# Fitting a minibinder to SdhE

How do you grip a surface that is part helix and part loop? This site on SdhE, an FAD assembly factor from Alphaproteobacteria, mixes positive charges and aromatic rings along a helix, beside an N-terminal loop with exposed backbone groups. A binder must compensate for the water it strips from each polar group.

Target sequence: MTGTSRSSDGLDARRRKLLYRAWHRGMRETDLIMGRFADASIEQLAAAELVEFEQLMEVPDRELLAWITGEADVPPNYDTALFRRLREFNRSGGGAR

Starting minibinder, 92 residues: SSYEEVERDFEEIDRLMAKMFRARFTESDYRRLVRLLEKVGLSEKLKRKLVDLAIDAVKQPGQEDDELMMRVIDIYDEFRKEVDRILKAMNQ

Here is the predicted structure of the unmutated complex.
């Protein structure tokens, strides 16, 4: 069954909510991409990066996927260092098991 | 029950848990959850926690509830551990 491979124990409430939401966006592909990235990185994200992550949670799944795959250009206000890390994580096989 | 059928039942339980704090969790959702819990091999302790959570979710006025979300997240951690154990045992 697809889903988190880490416990949310020890994370503050904000990070626990983001980790859970990353795995429950609703579309299989974006759940895997966002969820696996969150599993690997949520504990170490700085406060500014958490804001950027929260903004990505509001993006519709099909648009987010199109940006990550390169089928559409990412808008400038979403083209953050965090988004580029997410895209690279996906391309480097960080979403592969 | 095949591995795929059991996995689908667990995925539906997961979906119902996520619904508890996002949208109005209905009496129909509650009945569906109970039926799934009767089919699956989760521990009785965890099943009781899920039923208690679902009862509280049905009582909510249909708005997002941070406290309920945090309770769902706590139970989700236990749920994942049991699901992973069960599916791994079936795959051997």

All structures here, and all verdicts on binding, are computed rather than measured. The binder meets the target through its helices 1 and 4. Each candidate adds mutations to the incumbent, the best design so far, and is compared with it.

## D66->H

Q: What does D66->H do in helix 4?

A: It is predicted to strengthen binding, and becomes the incumbent. Aspartate's salt bridge to target K17 gives way to a hydrogen bond plus packing. The ring may suit lysine's combination of polar tip and hydrocarbon stem.

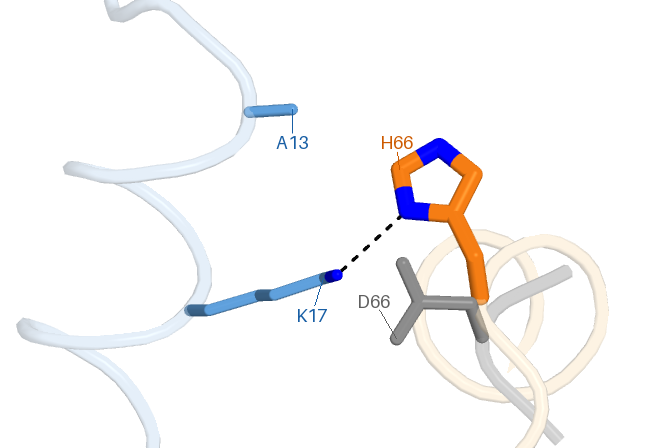
D66->H near target A13 and K17, with the old side chain gray, the new orange and the target blue. These views use one predicted model apiece and draw its polar contacts as dashes; some don't hold up in repeat predictions, and the text doesn't count them.

## M17->Q and R22->K

Q: How do M17->Q and R22->K fare in helix 1?

A: Predicted affinity is far lower. Binder position 17 still only grazes target Y20. Lysine keeps arginine's hydrogen bond to the backbone of target H24 but loses the packing, and contacts with target K17, Y20 and R21 disappear elsewhere.

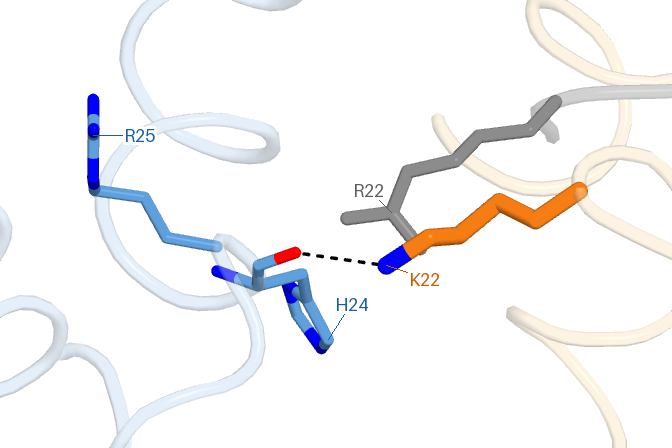
R22->K beside target H24 and R25.

## A18->R, M70->A and F79->M

Q: What about A18->R, M70->A and F79->M, spanning both helices?

A: The candidate is predicted to bind far worse. Arginine hydrogen-bonds to target H24, but position 18's backbone bond to target Y20 goes. Alanine appears too short to replace methionine against target A13, R16 and K17, and position 79 loosens against target M1.

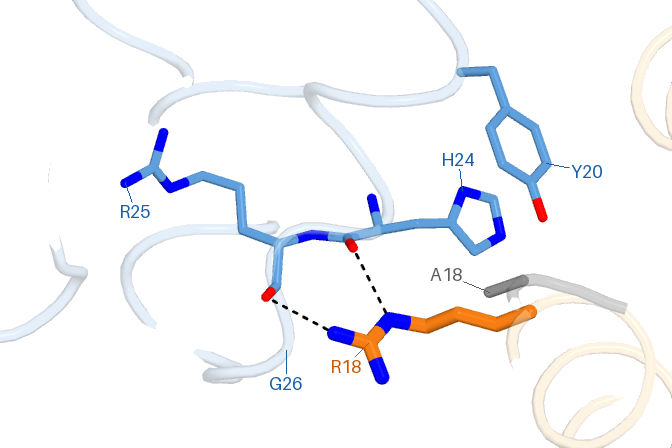
A18->R among target Y20, H24, R25 and G26.

## F10->L

Q: Does F10->L matter in helix 1?

A: Predicted binding is essentially unchanged, so the incumbent stays. Either side chain merely brushes target M1, which may explain the tolerance, although binder R80 loses its hydrogen bond there.

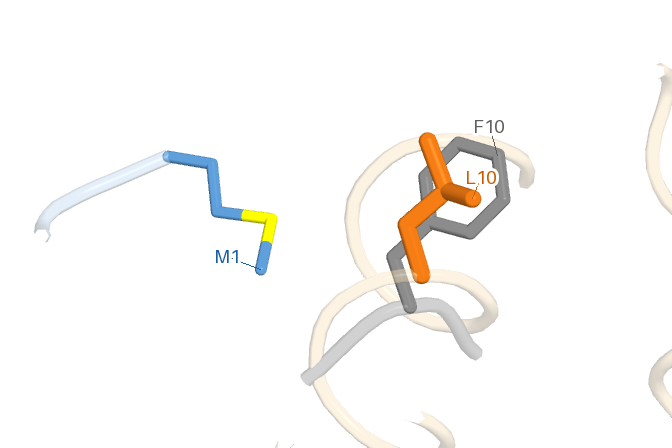
F10->L next to target M1.

## A18->M, F21->A and M70->K

Q: What follows from A18->M, F21->A and M70->K?

A: They come out far behind in the prediction, with no reliable placement on the target. Plausible costs include removing the ring that rests on target Y20 and R21, and bringing positive charge toward target R16 and K17.

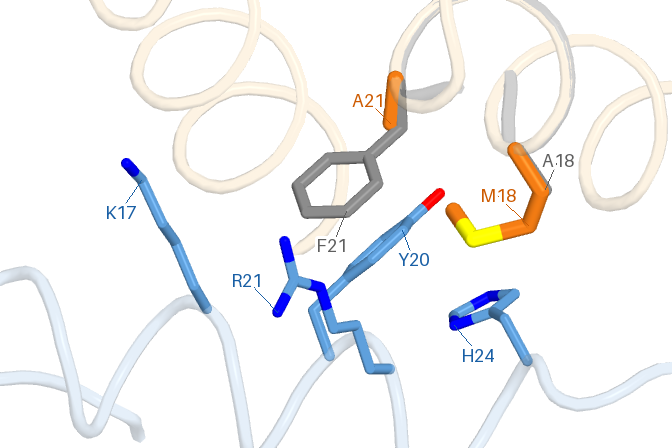
A18->M and F21->A overlaid on the incumbent's pose, near target K17, Y20, R21 and H24.

## M70->H, V72->H and D77->E

Q: How does helix 4 take M70->H, V72->H and D77->E?

A: Predicted affinity holds about level, and the incumbent remains. The histidines add hydrogen bonds to target R16 and Y20. Glutamate engages target S8 more closely but drops the salt bridge to target R16. Other contacts also go, so gains and losses may cancel.

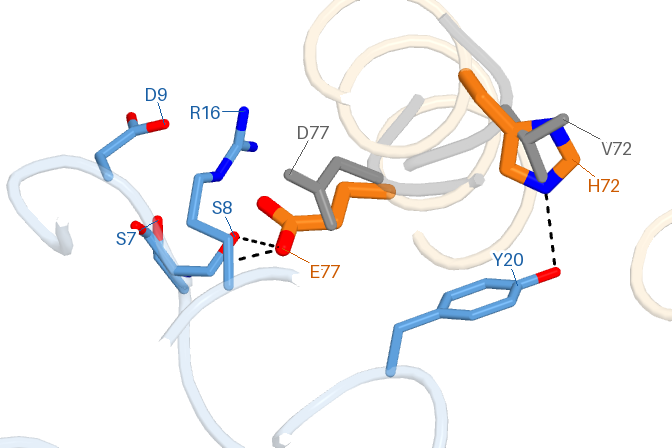
D77->E and V72->H with target S8, D9, R16 and Y20.

## F21->Y, R22->M and D74->E

Q: What happens with F21->Y, R22->M and D74->E?

A: They are predicted to weaken binding greatly. Tyrosine stays against target Y20 but leaves target R21, and methionine releases target H24. Glutamate loses aspartate's salt bridge to target R16, suggesting that geometry matters alongside charge.

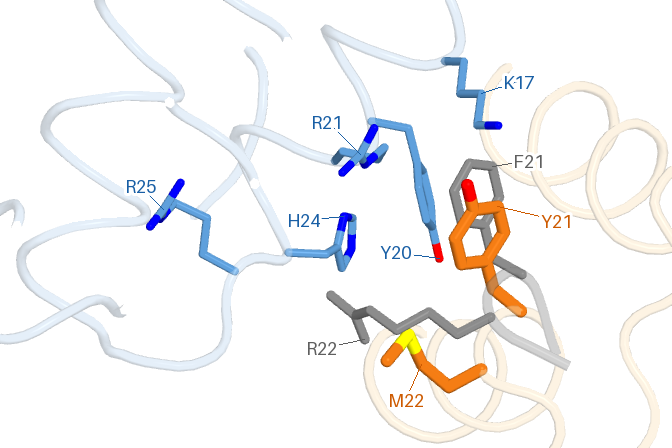
F21->Y and R22->M facing target Y20, R21 and H24.

## R80->K and K81->P

Q: What do R80->K and K81->P do further along helix 4?

A: The pair is predicted to bind better and is carried forward. Arginine bonds to the backbone of target M1 and T2; lysine instead lies along target M1, G3 and T4. It bonds to the backbone of target T4, as binder Y76 now does, perhaps seating the loop better. Proline, usually awkward in helices, makes no lasting target contact, and its contribution is unresolved.

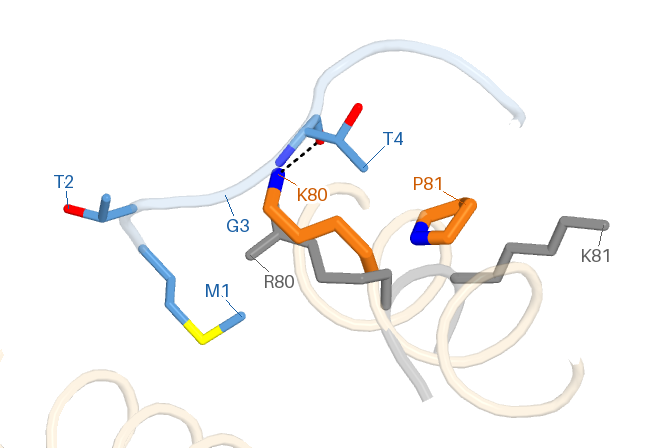
R80->K and K81->P by target M1 through T4.

## M70->Q and K80->G

Q: Where do M70->Q and K80->G leave the design?

A: It falls far behind in the prediction, without a dependable binding pose. Glycine removes the side chain lying along the target's loop and may loosen the helix, but glutamine's share cannot be separated.

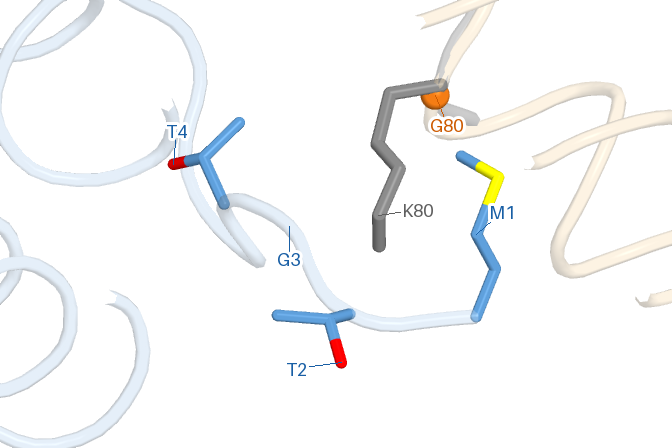
K80->G overlaid on the incumbent's pose, by target M1 through T4.

## M17->Q, M69->Q and M70->E

Q: What comes of replacing methionines through M17->Q, M69->Q and M70->E?

A: Predicted affinity is higher, and this becomes the incumbent. Where methionines offer only packing, binder Q69 hydrogen-bonds to target K17 and binder E70 forms a salt bridge with target R16. Polar partners plausibly suit this basic patch, though no mutation is isolated. Binder Q17 remains peripheral to target Y20.

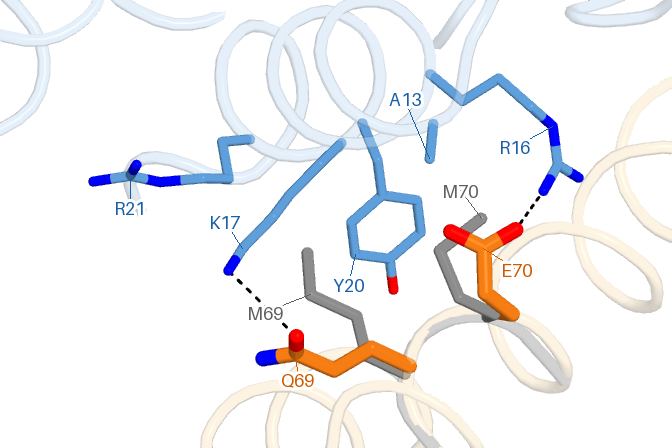
M70->E and M69->Q opposite target A13, R16, K17 and R21.

## E7->T

Q: How does E7->T play out early in helix 1?

A: The prediction is roughly a tie, so glutamate stays. Threonine gives up the hydrogen bond to the backbone of target M1, suggesting that bond contributes little.

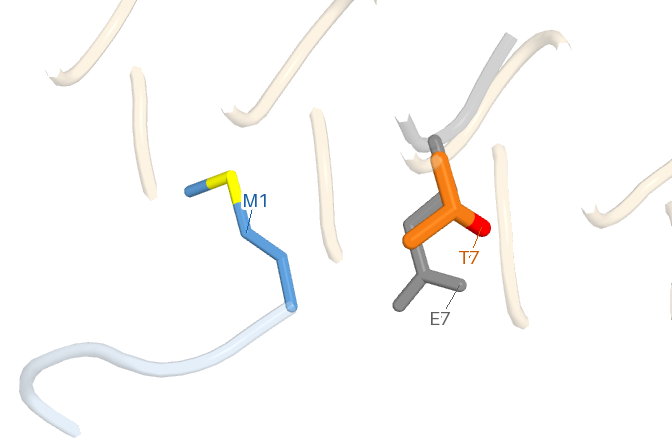
E7->T near target M1.

## E7->Y and F21->L

Q: What about E7->Y with F21->L?

A: This candidate is predicted to bind worse. Tyrosine rests on target M1 and bonds to the backbone of target T2, and other loop contacts appear. Leucine retains target Y20 but loses target R21, which may outweigh those gains.

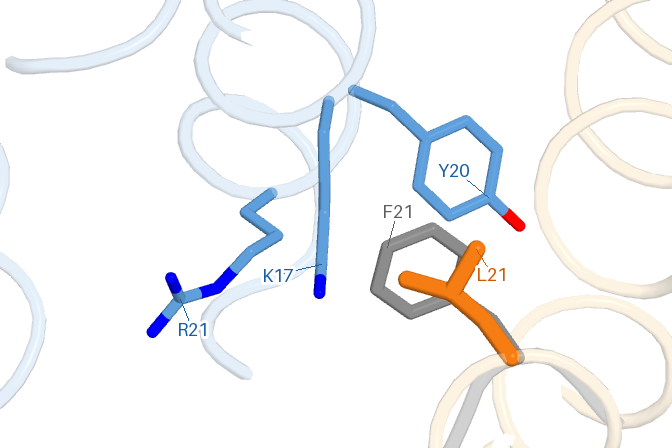
F21->L beside target K17, Y20 and R21.

## R22->K

Q: What does R22->K do alone?

A: Predicted affinity hardly moves, and arginine stays. In this incumbent it only skims target H24, whereas lysine bonds to that residue's backbone. With binder Q17 already present, this recreates the pair that fared so poorly earlier, so its effect apparently depends on the surrounding design.

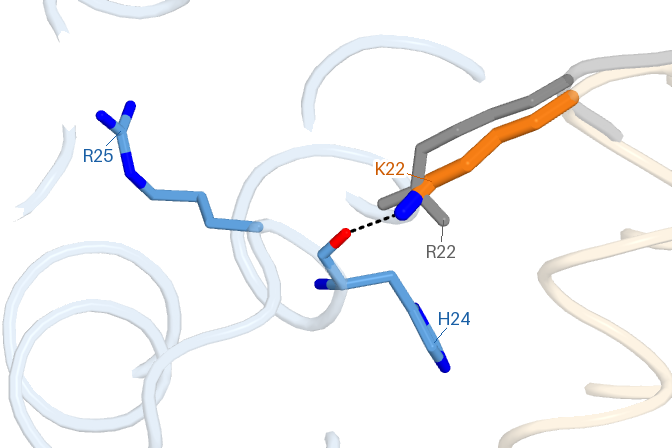
R22->K near target H24 and R25.

## F10->R and D14->S

Q: How does helix 1 respond to F10->R and D14->S?

A: Binding is predicted to be far weaker, and no trustworthy pose emerges. Serine may be unable to span target M1 and H24 as aspartate does, while arginine puts charge at a previously hydrophobic position.

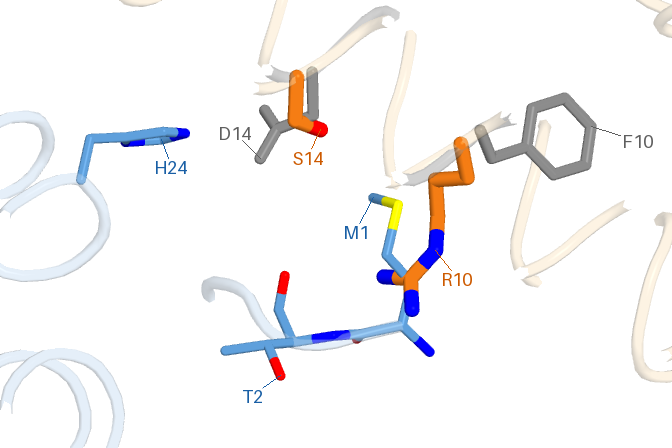
D14->S and F10->R overlaid on the incumbent's pose, near target M1, T2 and H24.

## F21->D, E67->A and E70->M

Q: What is the effect of F21->D, E67->A and E70->M?

A: Predicted affinity is much lower, with the pose uncertain. Binder E67 has no stable contact to lose. Methionine cannot form a salt bridge with target R16, but earlier incumbents tolerate it, making the lost phenylalanine the likelier cause.

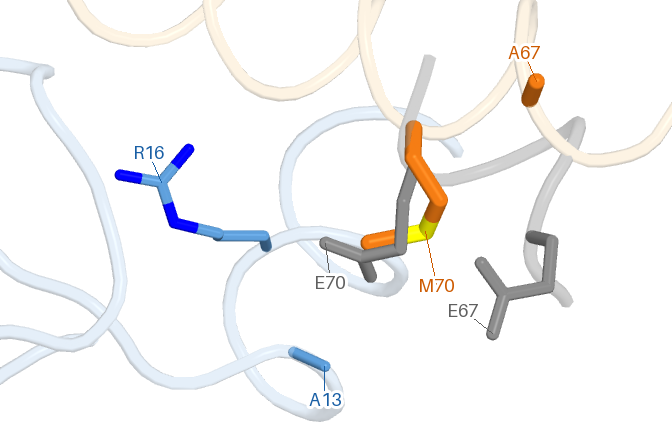
E70->M and E67->A near target A13 and R16.

## A18->S, E70->L and I73->L

Q: How do A18->S, E70->L and I73->L compare?

A: They come out far behind in the prediction. Serine loses alanine's packing against target H24, and binder L70 forfeits the salt bridge to target R16. Position 73 keeps its partners, while binder K80 loses much of its hold on the loop.

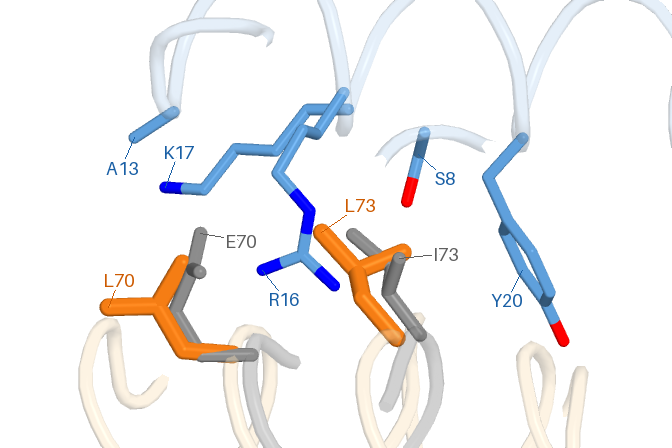
I73->L and E70->L facing target A13, R16, K17 and Y20.

## Q69->W and K80->H

Q: What happens when Q69->W and K80->H introduce rings?

A: The candidate is predicted to bind much worse. Histidine reproduces lysine's loop contacts. Tryptophan leans on target A13 and K17 without glutamine's hydrogen bond, and binder E70 loses its salt bridge, so the cost may lie at the basic patch.

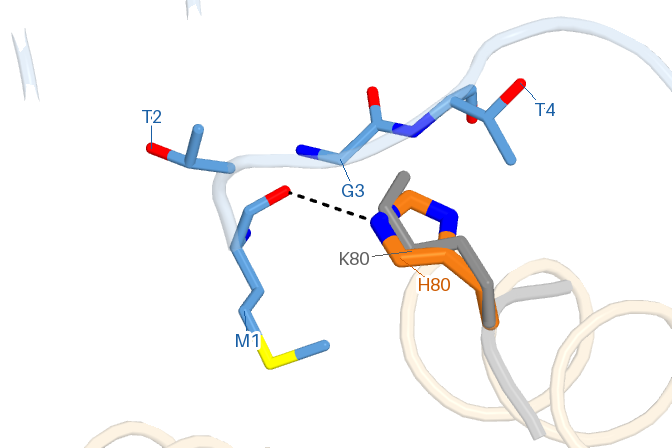
K80->H along target M1 through T4.

## Y76->W

Q: What does Y76->W change in helix 4?

A: It is predicted to weaken binding. The larger ring reaches target L19 and W23 but loses tyrosine's hydrogen bond to the backbone of target T4, and contacts around target M1 rearrange. Extra packing seems not to compensate.

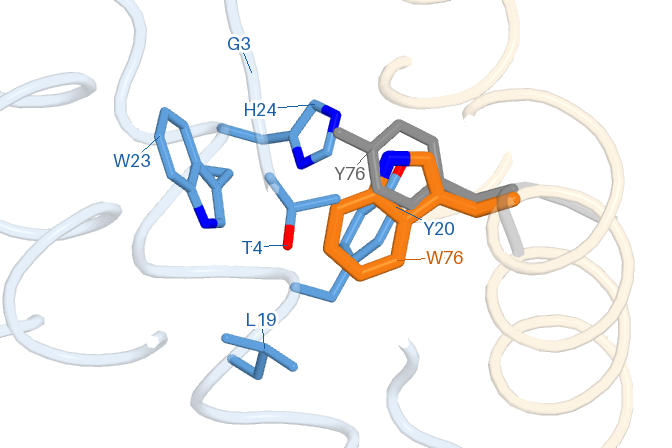
Y76->W among target T4, L19, Y20, W23 and H24.

## K80->Y and L87->F

Q: How do K80->Y and L87->F fare?

A: Predicted affinity is far lower. Tyrosine keeps lysine's packing partners but moves the backbone hydrogen bond from target T4 to G3, while position 87 still hardly reaches target M1. These modest changes do not explain so large a drop.

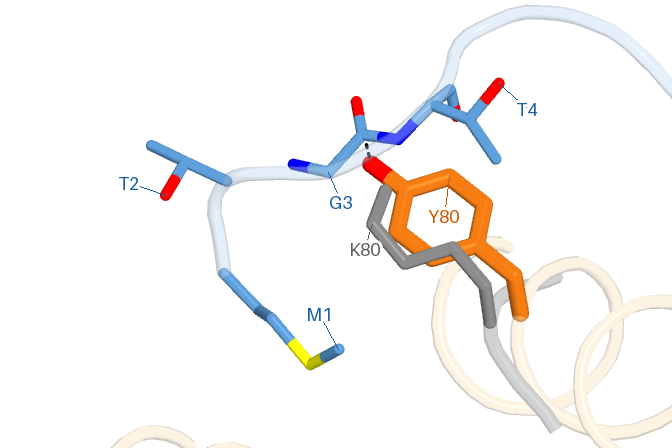
K80->Y beside target M1 through T4.

## The resulting design

The best design carries M17->Q, D66->H, M69->Q, M70->E, R80->K and K81->P. It is predicted to bind far better than the start, with a confidently modelled interface.

Final sequence: SSYEEVERDFEEIDRLQAKMFRARFTESDYRRLVRLLEKVGLSEKLKRKLVDLAIDAVKQPGQEDHELQERVIDIYDEFKPEVDRILKAMNQ

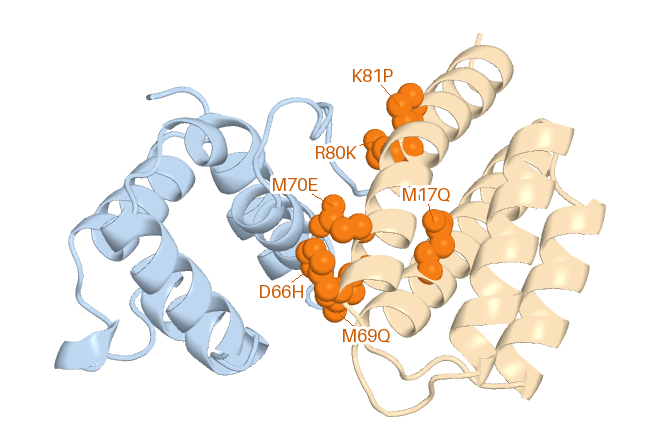
The final complex, with the target pale blue, the binder pale orange and mutated side chains as orange spheres.

## What SdhE wants from a binder

Opposite target R16 and K17, the predictions favor acidic and hydrogen-bonding side chains. Binder E70, D74 and D77 pair with the arginine, Q69 bonds to the lysine, and hydrophobic I73 lies against both.

Around target Y20, R21 and H24, they favor binder F21's ring, a small A18, a nonpolar V72 and a hydrogen-bonding D14. Along the target's loop, they favor binder Y76 and K80, which combine packing with hydrogen bonds to the backbone of target T4.

Binder positions 7, 10 and 22 tolerate threonine, leucine and lysine, respectively. The predictions discourage tryptophan at binder position 76 and, on evidence from combined mutations only, replacing binder A18 or F21, or trading binder Q69 and E70 for hydrophobic residues.